Mutating an antibody Fv against a MoaD-like protein

The target is the MoaD-like protein of Thermacetogenium phaeum.

Target sequence: MITVELYSSLRYLVSNDDGLVTVAANRPLTVRELLEKIGLNHGEVDLVICEGRSLLPDDPLEPGCRVALYPIFGGG

Starting Fv, numbered sequentially along each chain: VH: EVQLVESGGGLVQPGGSLRLSCAASGFTISDYEMHWVRQAPGKGLEWVAYINTYSGSTYYADSVKGRFTISADTSKNTAYLQMNSLRAEDTAVYYCARGNYVGGSTVTVERGFPYWGQGTLVTVSS VL: DIQMTQSPSSLSASVGDRVTITCRASQSILYNLAWYQQKPGKAPKLLIYSGDDLQSGVPSRFSGSRSGTDFTLTISSLQPEDFATYYCQQDRSFPYTFGQGTKVEIK

In silico complex, binder last:
């Protein structure tokens, strides 16, 4: 299980307003794969944070990490 | 044990109406997205309708839009499909299916329909 | 609307064979694809969700994979109980759509 925290405008992706989703992955995932499994592509996310560390699309997800996603904002 | 039981199918004339029921047990329907899927005799599966009973959002296939209405009664733990202006091409087995969990503070992004009823047959014939 | 094209429409195979069924989406659906098994007179049964995730209680001989918009269901060693019709389904956008089905016959 990977828990994803959706911040700011990304919270529209869920039917509730809590901004928390889980991904029941049966195999190790990269950041890119996680984003695609929750219906996002890389152009919608600026920052991916796990335990205070920023991750890149091809980085593997560590077991037990909660992943925070921040959107790309207009103008920066 | 999760179960879905459809009822209300039968023979109806073109232009007629019919209401299908999907009685749920083992879970609370207001916590889940619910769907109707149909299968004409000898044919493949066709998605028909969706409801998120918490938010009230609904969606319909173009082939039924304006004629069918999906709804739910949480006090009876039952989903419904009201079918009006029925046509011969609506003849099918109608299944209800349970979609994603939407009832808690955390939503699971797992997709697909893990639970289906056994179906109810609707025949539209003059 | 997103069209799902399955191939083959039918196949015959022997017990123990490796069987593959493919499904192509008409546009990107990311991982939003499920596979179902349906036996005559029965409701469909979910096998694979999210492109390649095995549903609880489904035998491990079933697996899914994705390459772009091409998705594959694989049965690594066909069993007598796997005689059925298989459907893919996209759940990326409404209306959700199914492939036309693949009938697997055991010889």
């Amino acid at each position: 299980m990977i828990t994803v925290e959706l911040y700011s405008s990304l919270r529209y992706l869920v039917s509730n307003d809590d901004g928390l989703v889980t991904v029941a992955a049966n195999r190790p995932l990269t950041v890119r794969e996680l984003l695609e499994k929750i219906g996002l592509n890389h152009g919608e996310v600026d920052l991916v944070i796990c335990e205070g560390r920023s991750l890149l699309p091809d980085d593997p997800l560590e077991p037990g990490c909660r992943v925070a996603l921040y959107p790309i904002f207009g103008g920066g | 044990e999760v179960q879905l039981v459809e009822s209300g199918g039968g023979l109806v004339q073109p232009g007629g109406s019919l209401r299908l029921s999907c009685a749920a047990s083992g879970f609370t329907i207001s916590d889940y997205e619910m769907h109707w899927v149909r299968q004409a005799p000898g044919k493949g599966l066709e998605w028909v309708a969706y409801i998120n009973t918490y938010s009230g959002s609904t969606y319909y296939a173009d082939s039924v839009k304006g004629r069918f209405t999906i709804s739910a009664d949480t006090s009876k733990n039952t989903a419904y499909l009201q079918m009006n202006s029925l046509r011969a091409e609506d003849t099918a087995v109608y299944y209800c299916a349970r979609g994603n969990y939407v009832g808690g503070s955390t939503v699971t992004v797992e997709r697909g329909f893990p639970y289906w009823g056994q179906g109810t047959l609707v025949t539209v014939s003059s | 609307d997103i069209q799902m094209t399955q191939s083959p429409s039918s196949l015959s195979a022997s017990v123990g064979d490796r069987v593959t069924i493919t499904c192509r989406a008409s546009q990107s659906i990311l991982y939003n694809l499920a596979w179902y098994q349906q036996k005559p007179g029965k409701a469909p049964k979910l096998l694979i969700y999210s492109g390649d995730d095995l549903q609880s209680g489904v035998p491990s001989r079933f697996s899914g994979s994705r390459s772009g918009t091409d998705f594959t269901l694989t049965i690594s060693s066909l069993q007598p109980e796997d005689f059925a019709t298989y459907y893919c389904q996209q759940d990326r956008s409404f209306p959700y759509t199914f492939g036309q089905g693949t009938k697997v016959e055991i010889k």

Every structure and binding outcome here comes from computation rather than experiment.

Trial 1 is heavy-chain V102->Y/light-chain D52->N, and predicted binding deteriorates relative to the starting design, the first reference. In CDR-H3, V102 rests against target S15, while D52 in CDR-L2 forms salt bridges with target R27 and K37. The variant cannot be placed reliably. Either the added bulk or the lost charge could be responsible.

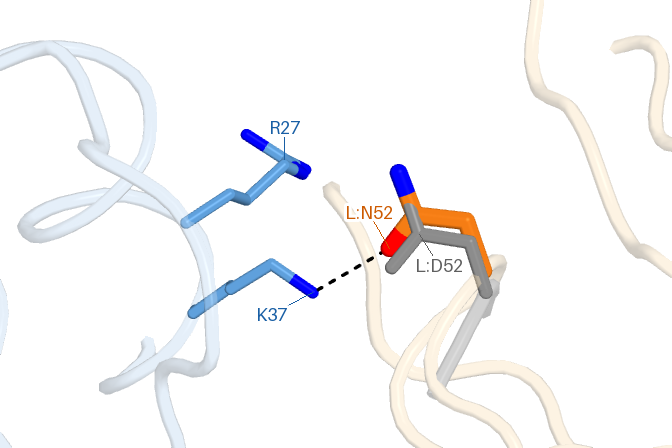
Light-chain D52->N beside target R27 and K37, with the old side chain gray, the new one orange and target residues blue. Dashes in these pictures mark polar contacts in a single prediction; the discussion ignores those that don't recur across predictions.

In trial 2, after heavy-chain T108->Q/light-chain R92->Q, the binder is predicted to bind far more loosely. In the reference, T108 of CDR-H3 hydrogen-bonds to target T22, and R92 of CDR-L3 to the backbone of target G39. Glutamine can also form hydrogen bonds, but its reach differs from both. With no dependable pose, a geometric mismatch is only a guess.

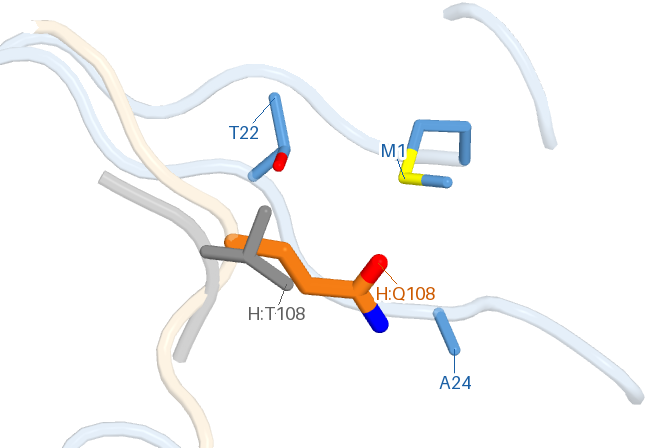
Heavy-chain T108->Q with target M1, T22 and A24.

In trial 3, the heavy-chain S105->N/light-chain L30->S form is modelled to grip the target much less tightly. S105 in CDR-H3 only grazes target N16 and D18, whereas L30 in CDR-L1 lies against target E36, G39 and L40. A small polar serine probably cannot cover that patch, although the variant's position is uncertain.

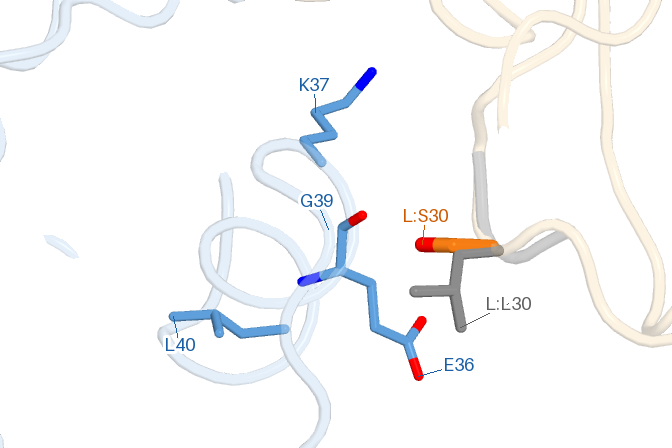
Light-chain L30->S, laid onto the reference pose, with target E36, K37, G39 and L40.

In trial 4, light-chain D53->G/R92->M renders the binder far less potent in predicted binding. D53 in CDR-L2 touches target N26 and pairs with the charge of target K37. Glycine has no side chain for either job, and methionine cannot donate the arginine's hydrogen bond to target G39. No clear binding mode emerges.

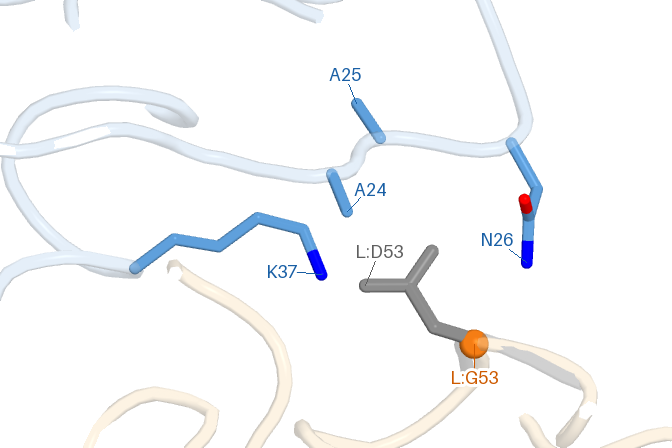
Light-chain D53->G, laid onto the reference pose, with target A24, A25, N26 and K37.

With heavy-chain S105->R/light-chain D53->Q in trial 5, the binder is expected to bind much less tightly. Glutamine removes a negative charge facing target K37, and arginine puts a long side chain where serine skims target N16 and D18. The model settles on no pose, so their effects remain unresolved.

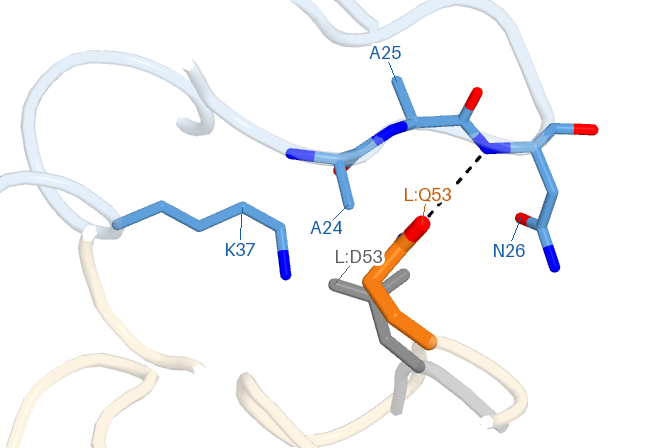
Light-chain D53->Q with target A24, A25, N26 and K37.

The takeaway for trial 6, heavy-chain S105->P/light-chain D53->V, is that computed binding deteriorates. Proline stays in marginal contact, as serine does. Valine gives up the salt bridge and merely brushes target A24 and K37. Light-chain Y49 gains contact with target A24, but light-chain Y31 loses its hydrogen bond to target R27. The starting design remains the reference.

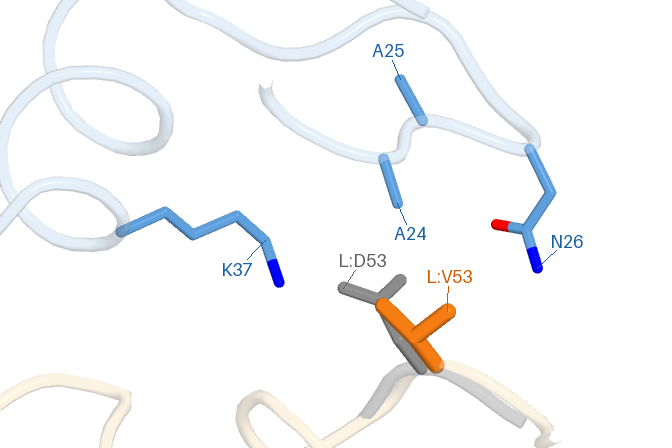
Light-chain D53->V with target A24, A25, N26 and K37.

In trial 7, after heavy-chain Y101->E/V109->A, the binder is predicted to bind tighter, and this variant becomes the reference. Both positions lie in CDR-H3, and 101 has no lasting target contact in either form. A109 keeps the backbone hydrogen bond with target T22 and sits against target V23 instead of V21 and I38. In CDR-H2, N52 gains a hydrogen bond to target S15, and Y54 now meets target S15 and N16. The smaller residue may let the heavy chain settle closer, but neither mutation is tested alone.

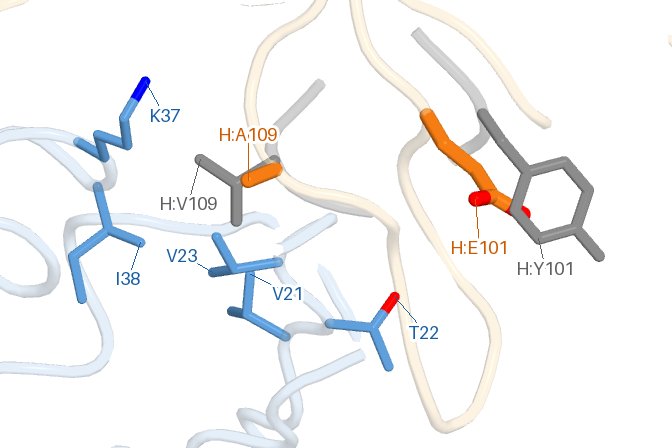
Heavy-chain Y101->E/V109->A with target V21, T22, V23, K37 and I38.

In trial 8, the heavy-chain Y54->F/V107->W form is computed to grip far less tightly. Phenylalanine lacks the hydroxyl available to bond with target D17, and it also leaves target S15 and N16. W107 in CDR-H3 still contacts target V14 and V21, but keeps backbone pairing only with target T22, losing L20. Heavy-chain N52, V102 and G103 lose their hold on target S15, suggesting a wider shift away from that loop.

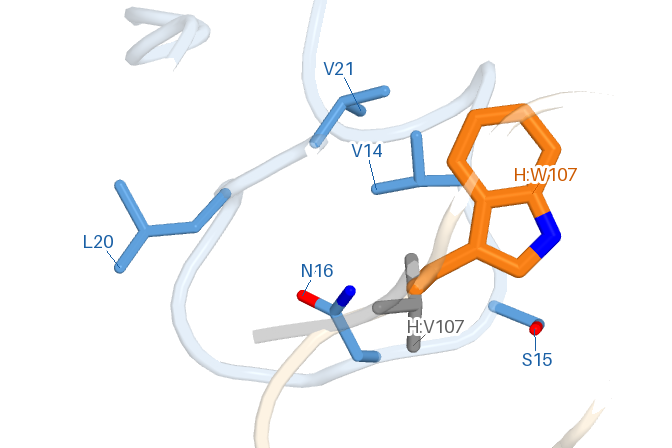
Heavy-chain V107->W with target V14, S15, N16, L20 and V21.

In trial 9, heavy-chain S55->D/T106->I renders the binder more potent in predicted binding, and both mutations join the reference. In CDR-H2, D55 hydrogen-bonds to target S15, where serine makes no consistent contact. In CDR-H3, I106 extends the packing on target L20 and V21 to T22. Isoleucine is branched like threonine but more hydrophobic, which plausibly suits this strand. Heavy-chain Y54 also gains a bond to the backbone of target D17, and light-chain Y31 reaches target E33.

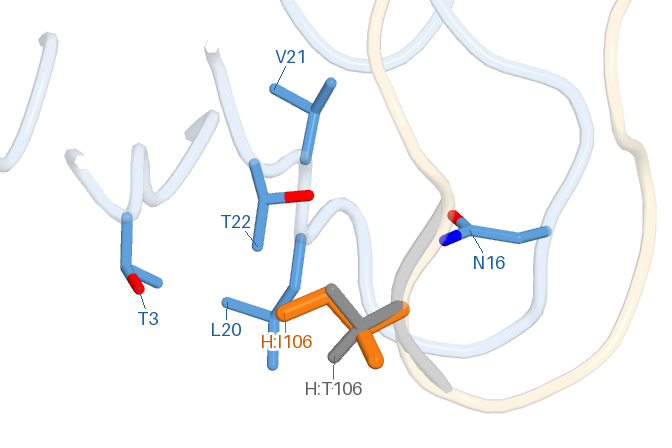
Heavy-chain T106->I with target T3, N16, L20, V21 and T22.

With heavy-chain T53->P/light-chain D53->V in trial 10, the binder is expected to bind about as tightly, so the reference stays. The CDR-H2 position has no stable target contact before or after. The light-chain valine forfeits a hydrogen bond to target N26 and the salt bridge with target K37, while heavy-chain Y54 gains a bond to the backbone of target N16. That salt bridge seems dispensable here, or its loss is offset.

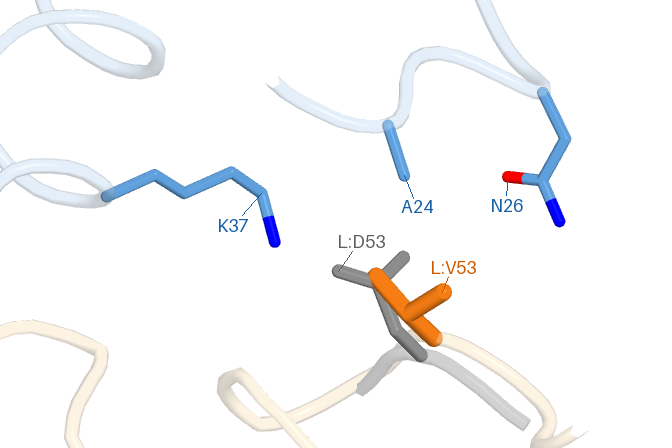
Light-chain D53->V with target A24, N26 and K37.

For trial 11, heavy-chain G103->S/light-chain D52->S, the takeaway is that predicted binding deteriorates sharply. G103 in CDR-H3 pairs backbone to backbone with target S15, perhaps in a conformation easiest for glycine. Serine at light-chain 52 cannot replace the salt bridges to target R27 and K37. The variant has no trustworthy pose to show which matters.

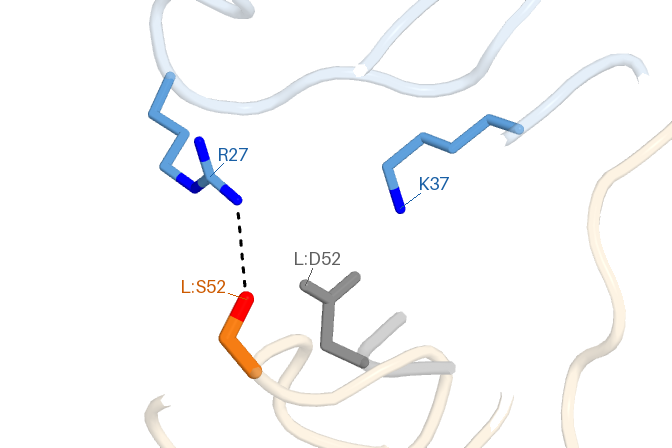
Light-chain D52->S with target R27 and K37.

In trial 12, after heavy-chain G103->I/light-chain L30->P, the binder is modelled to bind far more loosely. Isoleucine could hinder the backbone's approach to target S15, and proline could distort CDR-L1 where leucine covers target E36, G39 and L40. Both ideas are tentative because the complex is poorly defined.

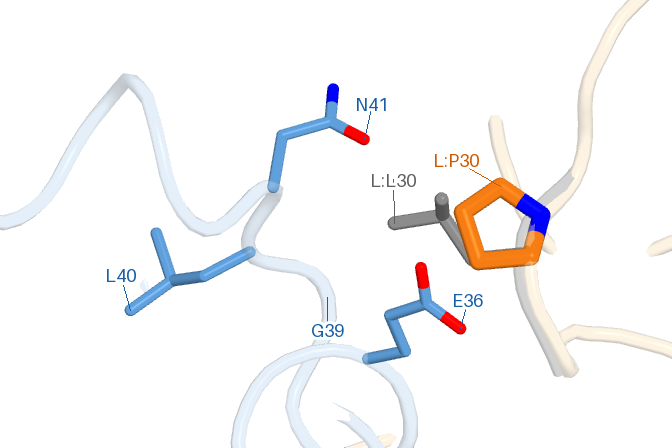
Light-chain L30->P, laid onto the reference pose, with target E36, G39, L40 and N41.

In trial 13, the heavy-chain Y54->T/G104->L form is predicted to grip much less tightly. Tyrosine spans target S15, N16 and D17, while the shorter threonine holds none of them. In CDR-H3, L104 loses glycine's backbone bond with target D17 and only skims target N16. Heavy-chain N52, V102 and G103 again lose their contacts with target S15.

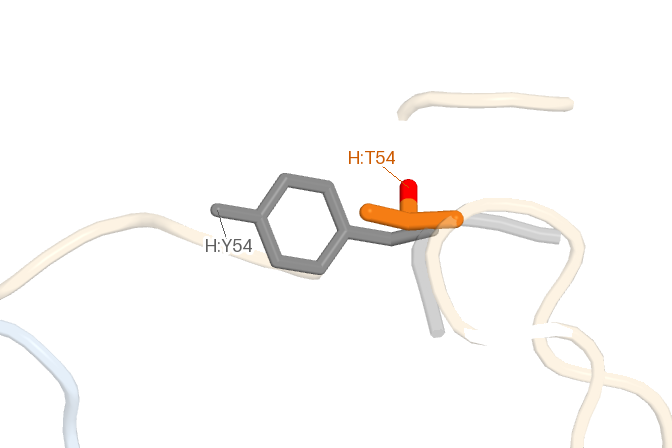
Heavy-chain Y54->T, with the reference binder laid onto the new pose and no target residue close enough to draw.

In trial 14, heavy-chain S105->Y/V107->Y renders the binder far less potent in computed binding. In this reference, S105 hydrogen-bonds to target N16 and D18, whereas Y105 leans on target L20. Y107 loses valine's packing against target V14, N16 and V21 and its backbone pairing with target L20 and T22. Heavy-chain Y54 also loses contacts along the target loop. As with tryptophan, a ring at heavy-chain 107 appears too bulky.

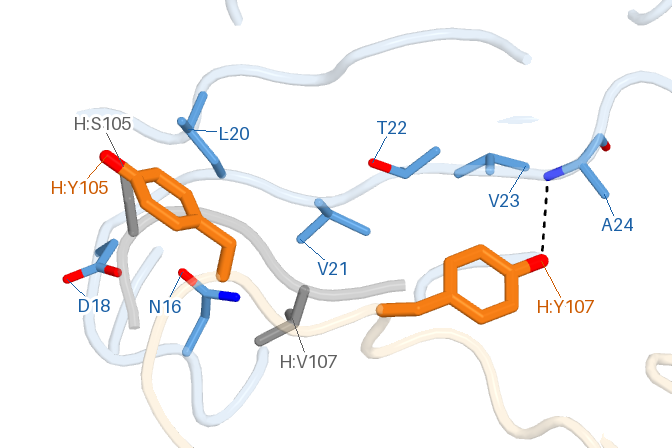
Heavy-chain S105->Y/V107->Y with target N16, D18, L20, V21, T22, V23 and A24.

With heavy-chain S105->D/light-chain Y31->F in trial 15, the binder is expected to bind less tightly. D105 keeps the backbone bond to target N16 but trades a hydrogen bond with target D18 for a nearby like charge, probably a repulsive one. F31 in CDR-L1 retains packing on target E33, E36 and K37 without the bond to target R27. Heavy-chain G104 switches its backbone bond from target D17 to N16.

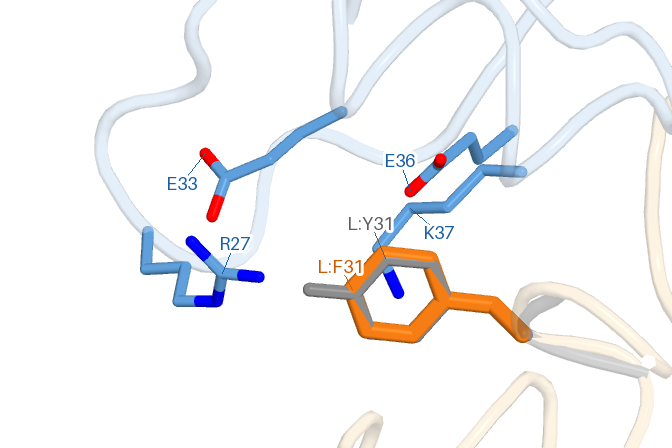
Light-chain Y31->F with target R27, E33, E36 and K37.

The takeaway for trial 16, heavy-chain V102->E/I106->W, is that predicted binding deteriorates greatly. E102 hardly reaches target S15, against which valine packs. W106 keeps target L20 and T22 but exchanges target V21 for T3. Heavy-chain Y54 and G103 lose contacts across target S15 to D17, so the larger side chains may unseat the binder from this loop.

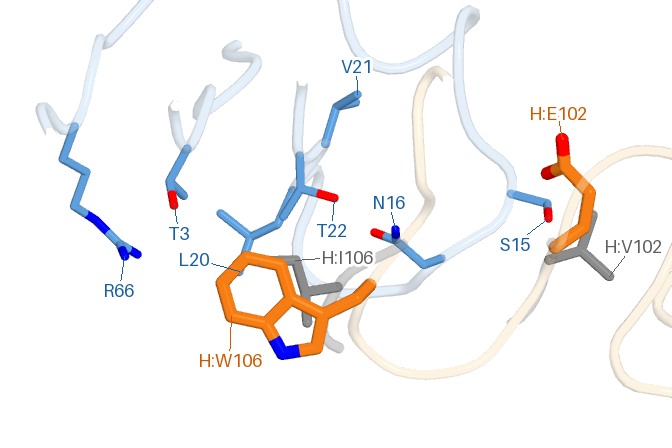
Heavy-chain V102->E/I106->W with target T3, S15, N16, L20, V21, T22 and R66.

In trial 17, after light-chain Y31->L/N32->M, the binder is predicted to bind tighter and becomes the reference. In CDR-L1, L31 preserves packing on target E33, E36 and K37, though not the hydrogen bond to target R27. N32 only grazes target E36 and G39, whereas M32 lies against target I38 and G39. Light-chain S50 trades its side-chain bond to target K37 for packing, and light-chain R92 loses its bond to target G39. Added nonpolar contact at the helix end seems to outweigh these lost bonds.

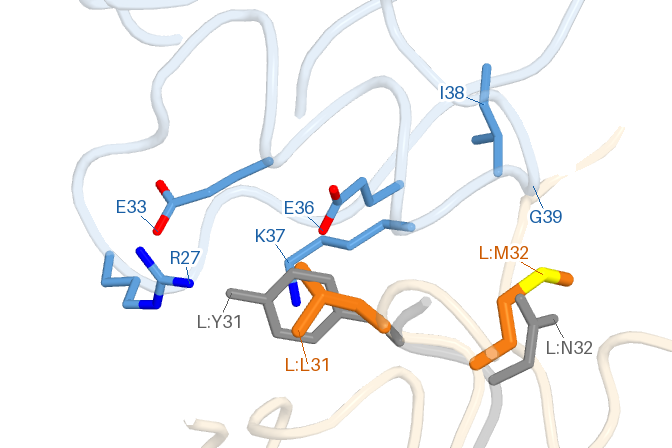
Light-chain Y31->L/N32->M with target R27, E33, E36, K37, I38 and G39.

In trial 18, the heavy-chain Y54->N/light-chain D53->K form is expected to grip far less tightly, leaving the reference unchanged. Asparagine lacks the ring that covers target S15 and N16, and lysine puts a positive charge where aspartate engages target N26 and K37. Lost packing and repulsion are both plausible, but no reliable pose confirms them.

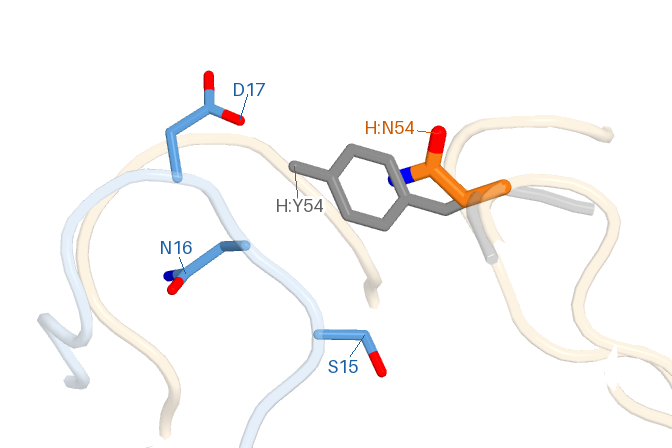
Heavy-chain Y54->N, laid onto the reference pose, with target S15, N16 and D17.

The best design overall is that of trial 17, carrying heavy-chain S55->D/Y101->E/T106->I/V109->A and light-chain Y31->L/N32->M. Its interface is modelled with confidence, and its predicted binding is far better than that of the start.

Final sequence: VH: EVQLVESGGGLVQPGGSLRLSCAASGFTISDYEMHWVRQAPGKGLEWVAYINTYDGSTYYADSVKGRFTISADTSKNTAYLQMNSLRAEDTAVYYCARGNEVGGSIVTAERGFPYWGQGTLVTVSS VL: DIQMTQSPSSLSASVGDRVTITCRASQSILLMLAWYQQKPGKAPKLLIYSGDDLQSGVPSRFSGSRSGTDFTLTISSLQPEDFATYYCQQDRSFPYTFGQGTKVEIK

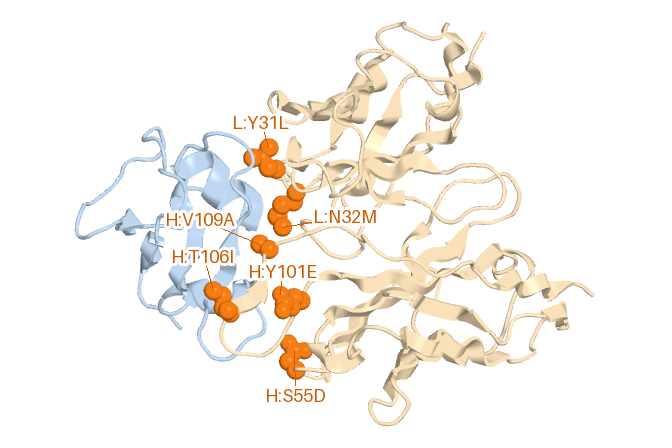
The whole final complex, with the target pale blue, the binder pale orange and side chains that differ from the start as orange spheres.

Against this target, the predictions favor a CDR-H3 that pairs with the strand at target L20 to T22 through the backbone of heavy-chain 107 and 109. They prefer modest nonpolar side chains there, namely heavy-chain I106, V107 and A109, with heavy-chain T108 bonding to target T22. On the loop from target S15 to D18, they favor heavy-chain Y54 with both ring and hydroxyl, supported by heavy-chain N52, a compact V102, glycines at 103 and 104, and a small neutral S105. Heavy-chain D55 is carried along, but its bond to target S15 is not among the final contacts.

Around the target helix and the turn after it, the predictions favor aliphatic packing from light-chain L30, L31 and M32, bordered by complementary charges. Light-chain D52 pairs with target R27 and K37, light-chain D53 with target K37, and light-chain R66 with target E36. Light-chain D53 is not strictly required, since one valine variant holds steady.

The predictions disfavor large aromatics at heavy-chain 105 to 107, replacing heavy-chain Y54 or the glycines at 103 and 104, losing light-chain L30 or D52, and placing like charges beside target D18 or K37. Because every trial changes two residues, these preferences are inferences from pairs of mutations.